Mutating a minibinder against a Bacillus HNH endonuclease

Our target is an HNH endonuclease from the Bacillus cereus group, or possibly one domain of it: MKNDYEIRGAVTAIFVKYKAEILEALIDTDDFEKVNSYKATWYGYKDPKRKEIYVAIDIDRYSDRKHFKLHRVIMNAPKGKVVDHMNHNGLDNRKNNLRVCTIAENRQNQKGPRKDNHTSGIRGVHWDKKRGKWRAGLRVNGQRIDLGYFDDKEDAGRTVKQARAIHMPFSIY

We start from this 69-residue minibinder: MTERERIERQIAQVIRLTIPTNAILDRLHDRFARSGEQELADAARARYDAVNAVLNARRRELNRRLDAQ

Predicted complex (target, then binder):
Amino acid sequence: MKNDYEIRGAVTAIFVKYKAEILEALIDTDDFEKVNSYKATWYGYKDPKRKEIYVAIDIDRYSDRKHFKLHRVIMNAPKGKVVDHMNHNGLDNRKNNLRVCTIAENRQNQKGPRKDNHTSGIRGVHWDKKRGKWRAGLRVNGQRIDLGYFDDKEDAGRTVKQARAIHMPFSIY
Amino acid sequence: MTERERIERQIAQVIRLTIPTNAILDRLHDRFARSGEQELADAARARYDAVNAVLNARRRELNRRLDAQ
Repeated sequence: MKNDYEIRGAVTAIFVKYKAEILEALIDTDDFEKVNSYKATWYGYKDPKRKEIYVAIDIDRYSDRKHFKLHRVIMNAPKGKVVDHMNHNGLDNRKNNLRVCTIAENRQNQKGPRKDNHTSGIRGVHWDKKRGKWRAGLRVNGQRIDLGYFDDKEDAGRTVKQARAIHMPFSIY
Repeated sequence: MTERERIERQIAQVIRLTIPTNAILDRLHDRFARSGEQELADAARARYDAVNAVLNARRRELNRRLDAQ
């Protein structure tokens, strides 16, 4: 890599640019050789659908540009899986903060920093802070189906499972 | 057909009613809210909550019966 960095024992800080700011991206030092093997500059970016800053690199090869995400590189994420930051800090790429999960599990964790630890751990169930309730839903052919709001997380989860088991030729009006 | 299968079919009917009901009431809420008609948006949300309370209570009762099988 072309970034400046600082080895701090078991943790290495990589200095990444985001807009006019220089930020510290953290990795395990054991991952340094893999991360350093990318012969370009790691940079900060903010996905329009996400609130956190993440780290990526673009590698130019002839007329072809390759785009790599740091957390995916570190976890060697297979196609169709996502890598989730458990503390909701996209700059913290130490393996103890990274989890390989399904797209559905990742969408449950897309909310901003949780002050009250309302993480459901149930696919299709998330805490809605505005309503103070669990919201249940599922996706069918790219469309979100709303199953309502629940006081009981387990009730919401059971509803999602029962709805997913139903073959529903619905049109959402 | 077993009692279990009958209860499962009844649960499916509750869910099949829930989905289009929520879609319609959420759409109405969002339309009124976007147009600045907050009193009508609040009424649509209140209807959503009232209908879902009834449907959720029925589904919980059916689940209790299912668990007793």

The site lies toward the target's C-terminus. It takes in a strand running from I145 to F150, a helix bearing D155, R158, T159, Q162 and A163, and loop residues such as R131, I166 and Y173. The binder meets it with two helices. The first offers a largely hydrophobic face, including A12, I15 and I19, followed by the polar N22, D26 and R27. The second runs a mostly polar face, from R45 to D67, along the target's strand and helix.

Every structure and outcome we look at is computed rather than measured. Each design is made from the running best and compared with it, and all mutations are in the binder.

Design 1. We begin with I15->K, in the first helix, where the isoleucine rests against the target's Q162, A163 and I166. The status of this mutation is a predicted affinity far below that of the running best. The variant yields no reliable bound arrangement, so we have no new contacts to read. Most likely a lysine here has to bury its charge against a largely nonpolar patch, which is costly. We keep I15.

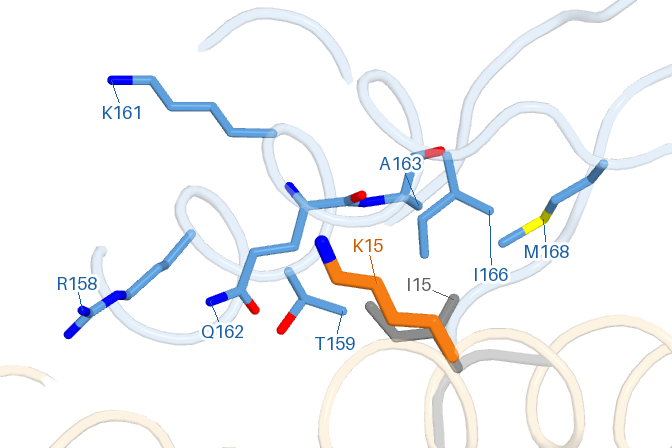
I15->K laid onto the earlier pose near the target's Q162, A163 and I166, with the old side chain in gray, the new one in orange and target residues in blue. Throughout, dashed lines are the polar contacts of just the one model drawn; the text counts only contacts that most of the models share.

Design 2. Now we cross to the second helix for N63->F. The asparagine hydrogen bonds to the target's R158 and Q162 and lies against R158. After this mutation, the modelled interface is plausibly less stable. The phenylalanine lies against both residues but can hydrogen bond to neither. Elsewhere, the binder's I19 reaches the target's H167, and its R59 reaches F150. The added packing apparently does not make up for losing a polar partner in a polar spot, and N63 stays.

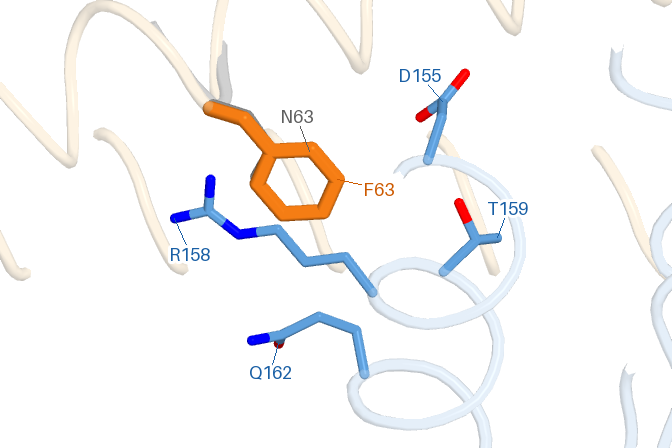
N63->F beside the target's D155, R158, T159 and Q162.

Design 3. Next is N52->Q, also in the second helix, where the asparagine only grazes the target's L147 and G148. For this variant, predicted binding probably persists about unchanged. The longer amide brushes Y149 as well. The binder's R45 gains packing against the target's R131, while its N56 loses packing against F150. One light touch seems to have replaced another, so the running best stands.

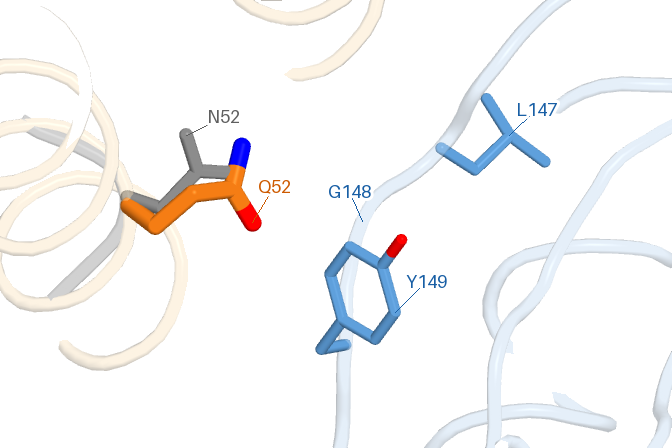
N52->Q near the target's L147, G148 and Y149, with the old binder laid onto the new pose.

Design 4. Consider R60->K. This arginine in the second helix leans on the target's D155 and forms a salt bridge with it. In the modelled complex, the mutation is roughly affinity-neutral. Lysine keeps the salt bridge, though not the packing. The binder's R59 also loses its bridge to D155, and its N63 loses the hydrogen bond to R158. I would infer that either positive side chain can serve D155 from here, and that those neighboring bonds have some slack. We stay with arginine.

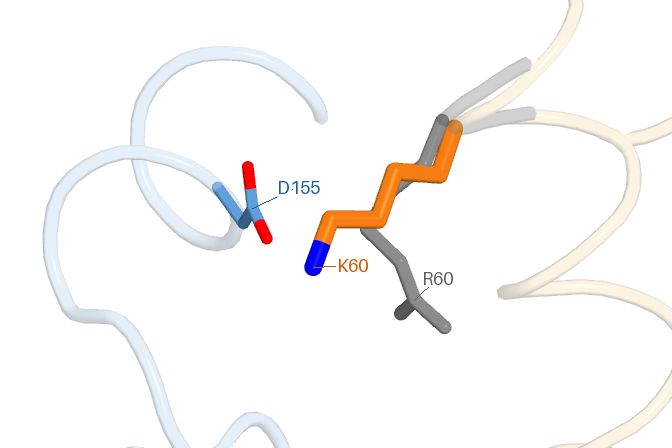
R60->K beside the target's D155.

Design 5. Here we take two mutations together, I19->E and Y48->N. In the first helix, I19 sits against the target's I145, L147 and F170. In the second, Y48 hydrogen bonds to the target's D146 and lies against Y149. Predicted affinity for the pair is greatly diminished versus the running best.

The binder shifts on the target. E19 still touches I145 and L147 and hydrogen bonds to H167, while N48 only skims R131. The binder's N22 loses its bond to the D146 backbone, and its D26 and R45 pick up contacts with R131. A carboxylate among hydrophobic side chains could be costly, and so could losing the tyrosine's reach. We cannot divide the blame, and neither mutation is kept.

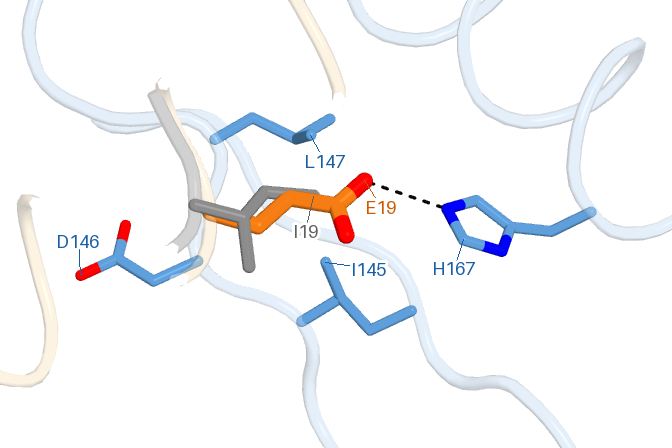
I19->E among the target's I145, D146, L147 and H167, with the old binder laid onto the new pose.

Design 6. Now Y48->H changes that tyrosine alone, with its hydrogen bond to the target's D146 and its ring against Y149. The resulting interface is plausibly less stable in the prediction. Histidine still lies against Y149, but it hydrogen bonds to R131 instead of D146. The binder's D26 and R45 again engage R131, its N52 bonds to the Y149 backbone, and its N63 lets go of R158. Notice that both replacements for Y48 are shorter and both miss D146, which suggests that the reach of the tyrosine hydroxyl matters. Y48 remains.

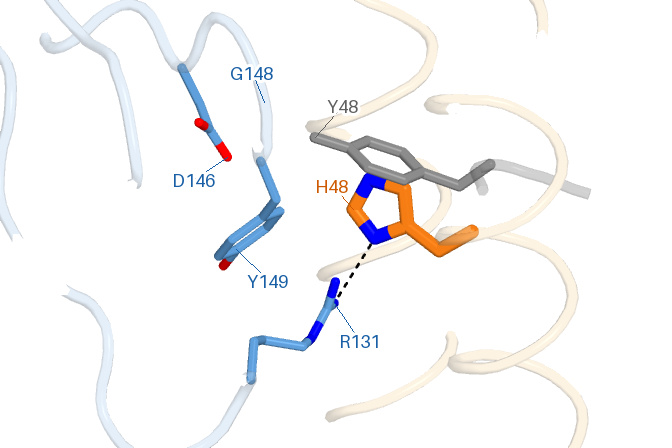
Y48->H near the target's R131, D146, G148 and Y149.

Design 7. We pair T21->S with N52->Q. T21, in the first helix, has no lasting contact with the target, and N52 lightly touches the target's L147 and G148. Binding is predicted to stay about where it was. S21 is no more engaged than the threonine, and Q52 again extends a light touch to Y149. Both mutations conserve the chemistry at positions that seem to do little, and we carry neither forward.

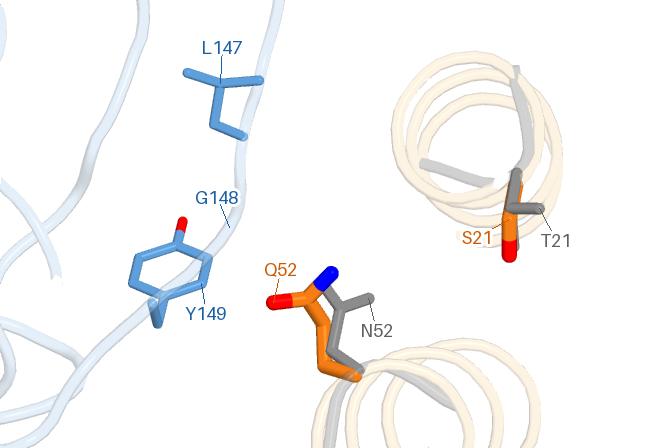
N52->Q and T21->S, shown with the target's L147, G148 and Y149.

Design 8. This design combines A12->N and N63->Y. The small alanine in the first helix fits against the target's I166, and N63 hydrogen bonds to the target's R158 and Q162. For the binder in complex with the target, the pair is predicted to be strongly affinity-reducing. No dependable pose emerges, so contacts cannot tell us why. A larger, polar residue may sit poorly against I166, and a ring at position 63 was already unfavorable as phenylalanine. Either or both could be responsible, and both are dropped.

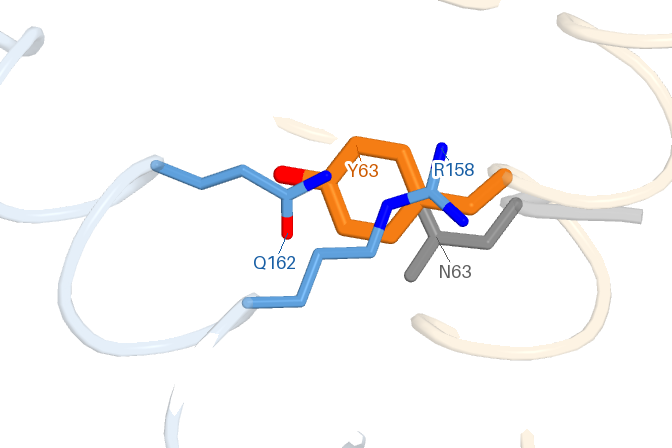
N63->Y laid onto the earlier pose near the target's R158 and Q162.

Design 9. Take two neighbors in the first helix, D26->R and R27->M. D26 forms a salt bridge with the target's R135, but also sits close to the like charge of D146. R27 lies against the target's Y173 and hydrogen bonds to its backbone. Predicted affinity is roughly retained from the running best.

R26 reverses the electrostatics: it bridges to D146 and hydrogen bonds to Y149, but now brings a positive charge near R135. M27 makes no consistent contact. Perhaps we have traded one repulsion for another, or a gain at one position hides a loss at the other. The running best is unchanged.

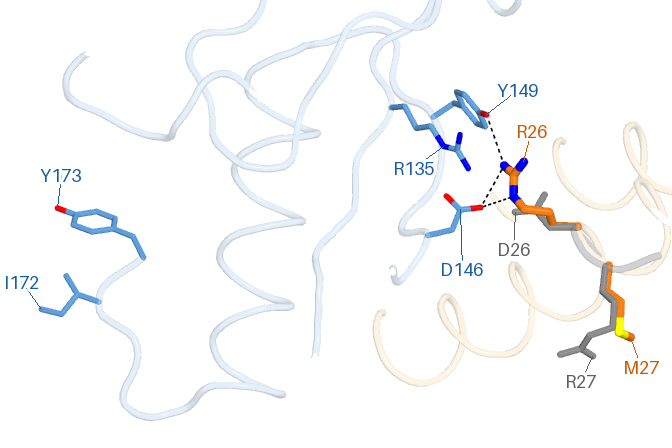
D26->R and R27->M near the target's R135, D146, Y149 and Y173.

Design 10. Now we combine T21->S with D26->N. Again, T21 holds no contact with the target, while D26 is attracted by the target's R135 and repelled by its D146. After these mutations, the modelled interface is plausibly more stable.

S21 stays out of contact. N26 gives up the salt bridge and hydrogen bonds to D146. Between target residues of opposite charge, a neutral amide can donate a hydrogen bond while repelling neither, which neither aspartate nor arginine can manage. That is an appealing explanation, but we have not seen D26->N alone, so the credit belongs to the pair. Both are carried forward as the new running best.

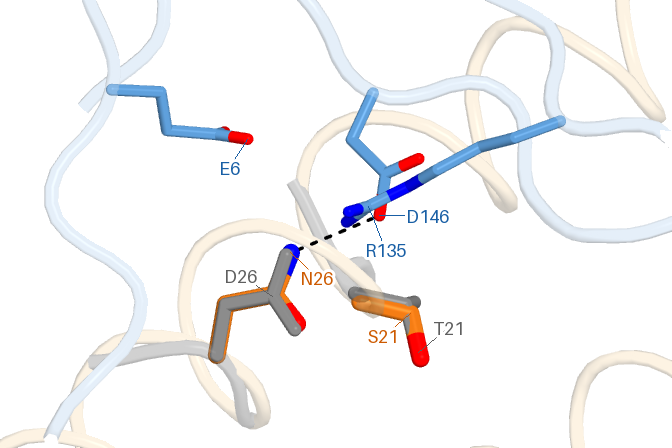
D26->N and T21->S with the target's R135 and D146, the old binder laid onto the new pose.

Design 11. On that background we make P20->R. The proline sits within the first helix and rests against the target's Y173. For this variant, predicted binding probably improves. Yet the arginine finds no persistent partner on the target, so the contacts do not explain the gain. Proline lacks the backbone NH that a helix uses for hydrogen bonding, and replacing it may let this helix present its other residues better. P20->R joins the running best.

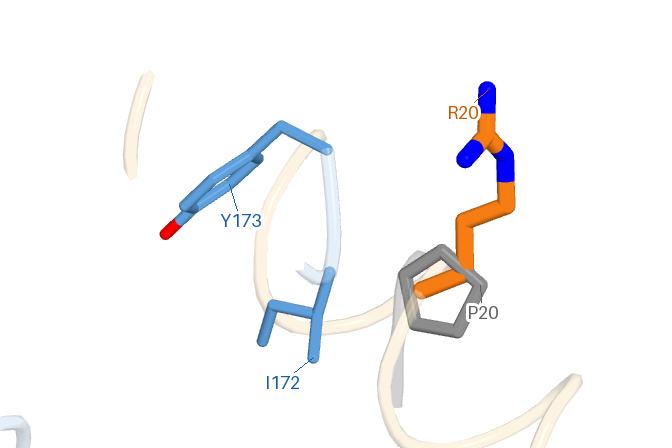
P20->R near the target's I172 and Y173.

Design 12. Next come I7->L and N52->Q. I7, early in the first helix, is not engaged with the target, and N52 just brushes the target's L147 and G148. In the computed complex, the pair is about affinity-neutral. L7 remains off the interface. Q52 now hydrogen bonds to the L147 backbone and rests on G148. A new hydrogen bond need not be a net gain, perhaps because it replaces bonds to water. We keep neither mutation.

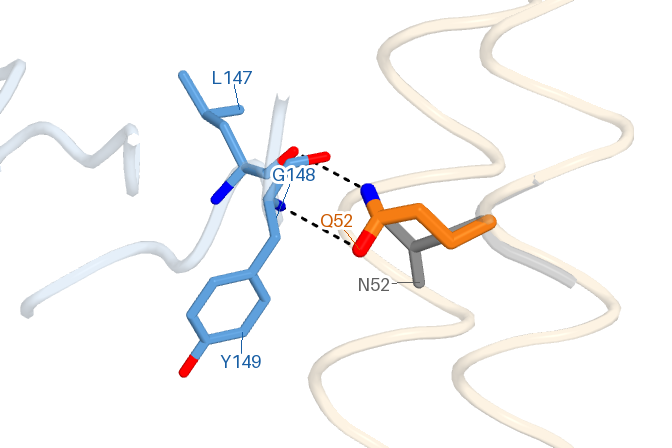
N52->Q against the target's L147, G148 and Y149.

Design 13. We make N52->Q by itself on the current running best, where the asparagine has that same faint contact with the target's L147 and G148. Its status is a predicted affinity about level with the running best. This time the glutamine merely skims L147, G148 and Y149, and the binder's N56 loses its hydrogen bond to the Y149 backbone. Across these designs, position 52 appears indifferent to which amide it carries. N52 stays.

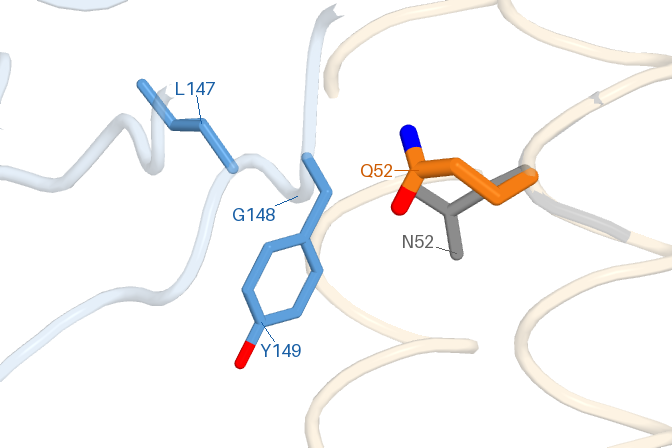
N52->Q beside the target's L147, G148 and Y149, with the old binder laid onto the new pose.

Design 14. Back in the first helix we try L17->R, where the leucine has no regular contact with the target. The predicted interface is plausibly as stable as before. The arginine makes no such contact either, and presumably faces solvent, where a charge is easily accommodated. Compare the lysine at position 15, just two residues away but facing the target. We leave L17 in place.

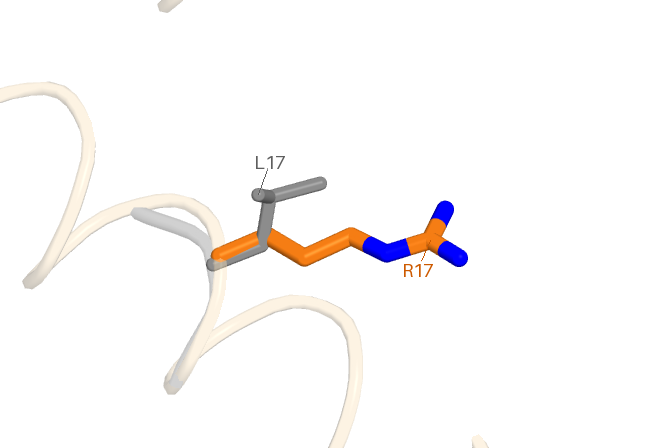
L17->R, with the old binder laid onto the new pose and no target residue near enough to draw.

Design 15. We turn to D49->T and R59->F in the second helix. D49 forms a salt bridge with the target's R131. R59 bridges to the target's D155, and both hydrogen bonds to and lies against T159. For this variant, binding probably deteriorates, according to the prediction.

The binder changes its seating. T49 has no stable contact, F59 rests on T159 and Q162, and the binder's T18 comes against the target's L147. Nonpolar contact seems a poor substitute for the lost charge pairing, although we cannot say which mutation costs more. Neither is kept.

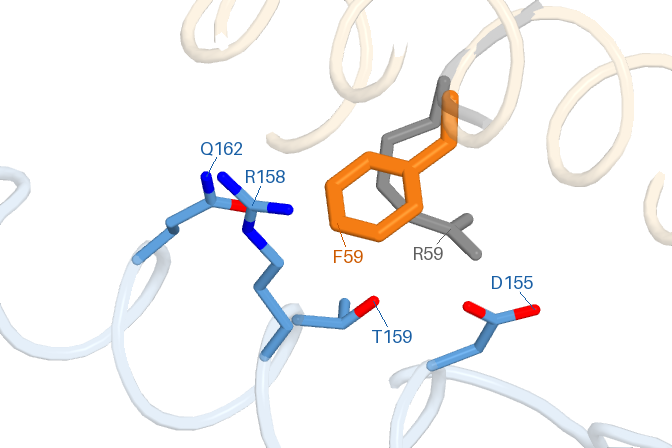
R59->F near the target's D155, R158, T159 and Q162, with the old binder laid onto the new pose.

The best design overall is therefore design 11, carrying P20->R, T21->S and D26->N. It has a confidently modelled interface and is predicted to bind far better than the starting design.

Its sequence is: MTERERIERQIAQVIRLTIRSNAILNRLHDRFARSGEQELADAARARYDAVNAVLNARRRELNRRLDAQ

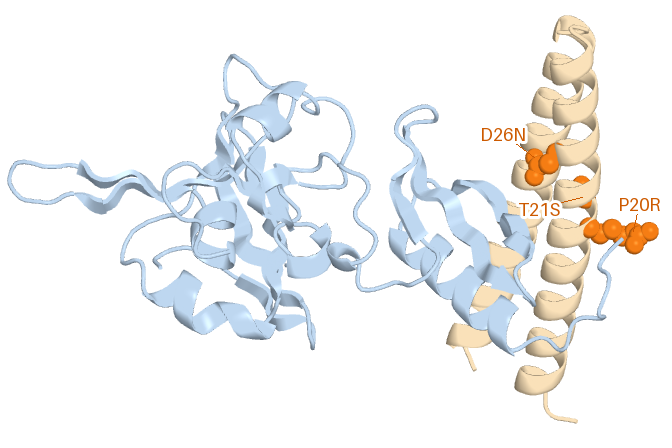
The whole final complex, with the target in pale blue, the binder in pale orange and the side chains that differ from the start as orange spheres.

So what does this target want? On the binder's first helix, the predictions favor a nonpolar face: A12 and I15 against the target's I166, with I15 also meeting Q162 and A163, and I19 against I145 and L147. The evidence is most direct for I15, since the other two were changed only in pairs. Around the target's D146, they favor neutral hydrogen bonding groups: N22 to its backbone, N26 (which arrived together with S21), and the long aromatic Y48, which also lies against Y149.

Along the second helix, the favored design matches polar groups to polar partners. R59 and R60 face the target's D155, with lysine tolerated at 60. N63 bonds to Q162, and N56 to the Y149 backbone. D49 and D67 pair with the target's R131 and R158, though neither was tested alone.

The predictions also favor arginine over proline at position 20, possibly for the sake of the helix, and show little preference among the residues tried at 7, 17 and 52. They argue against putting charge on the hydrophobic face, shortening Y48, placing a ring at 63, or giving up the charges at 49 and 59 together.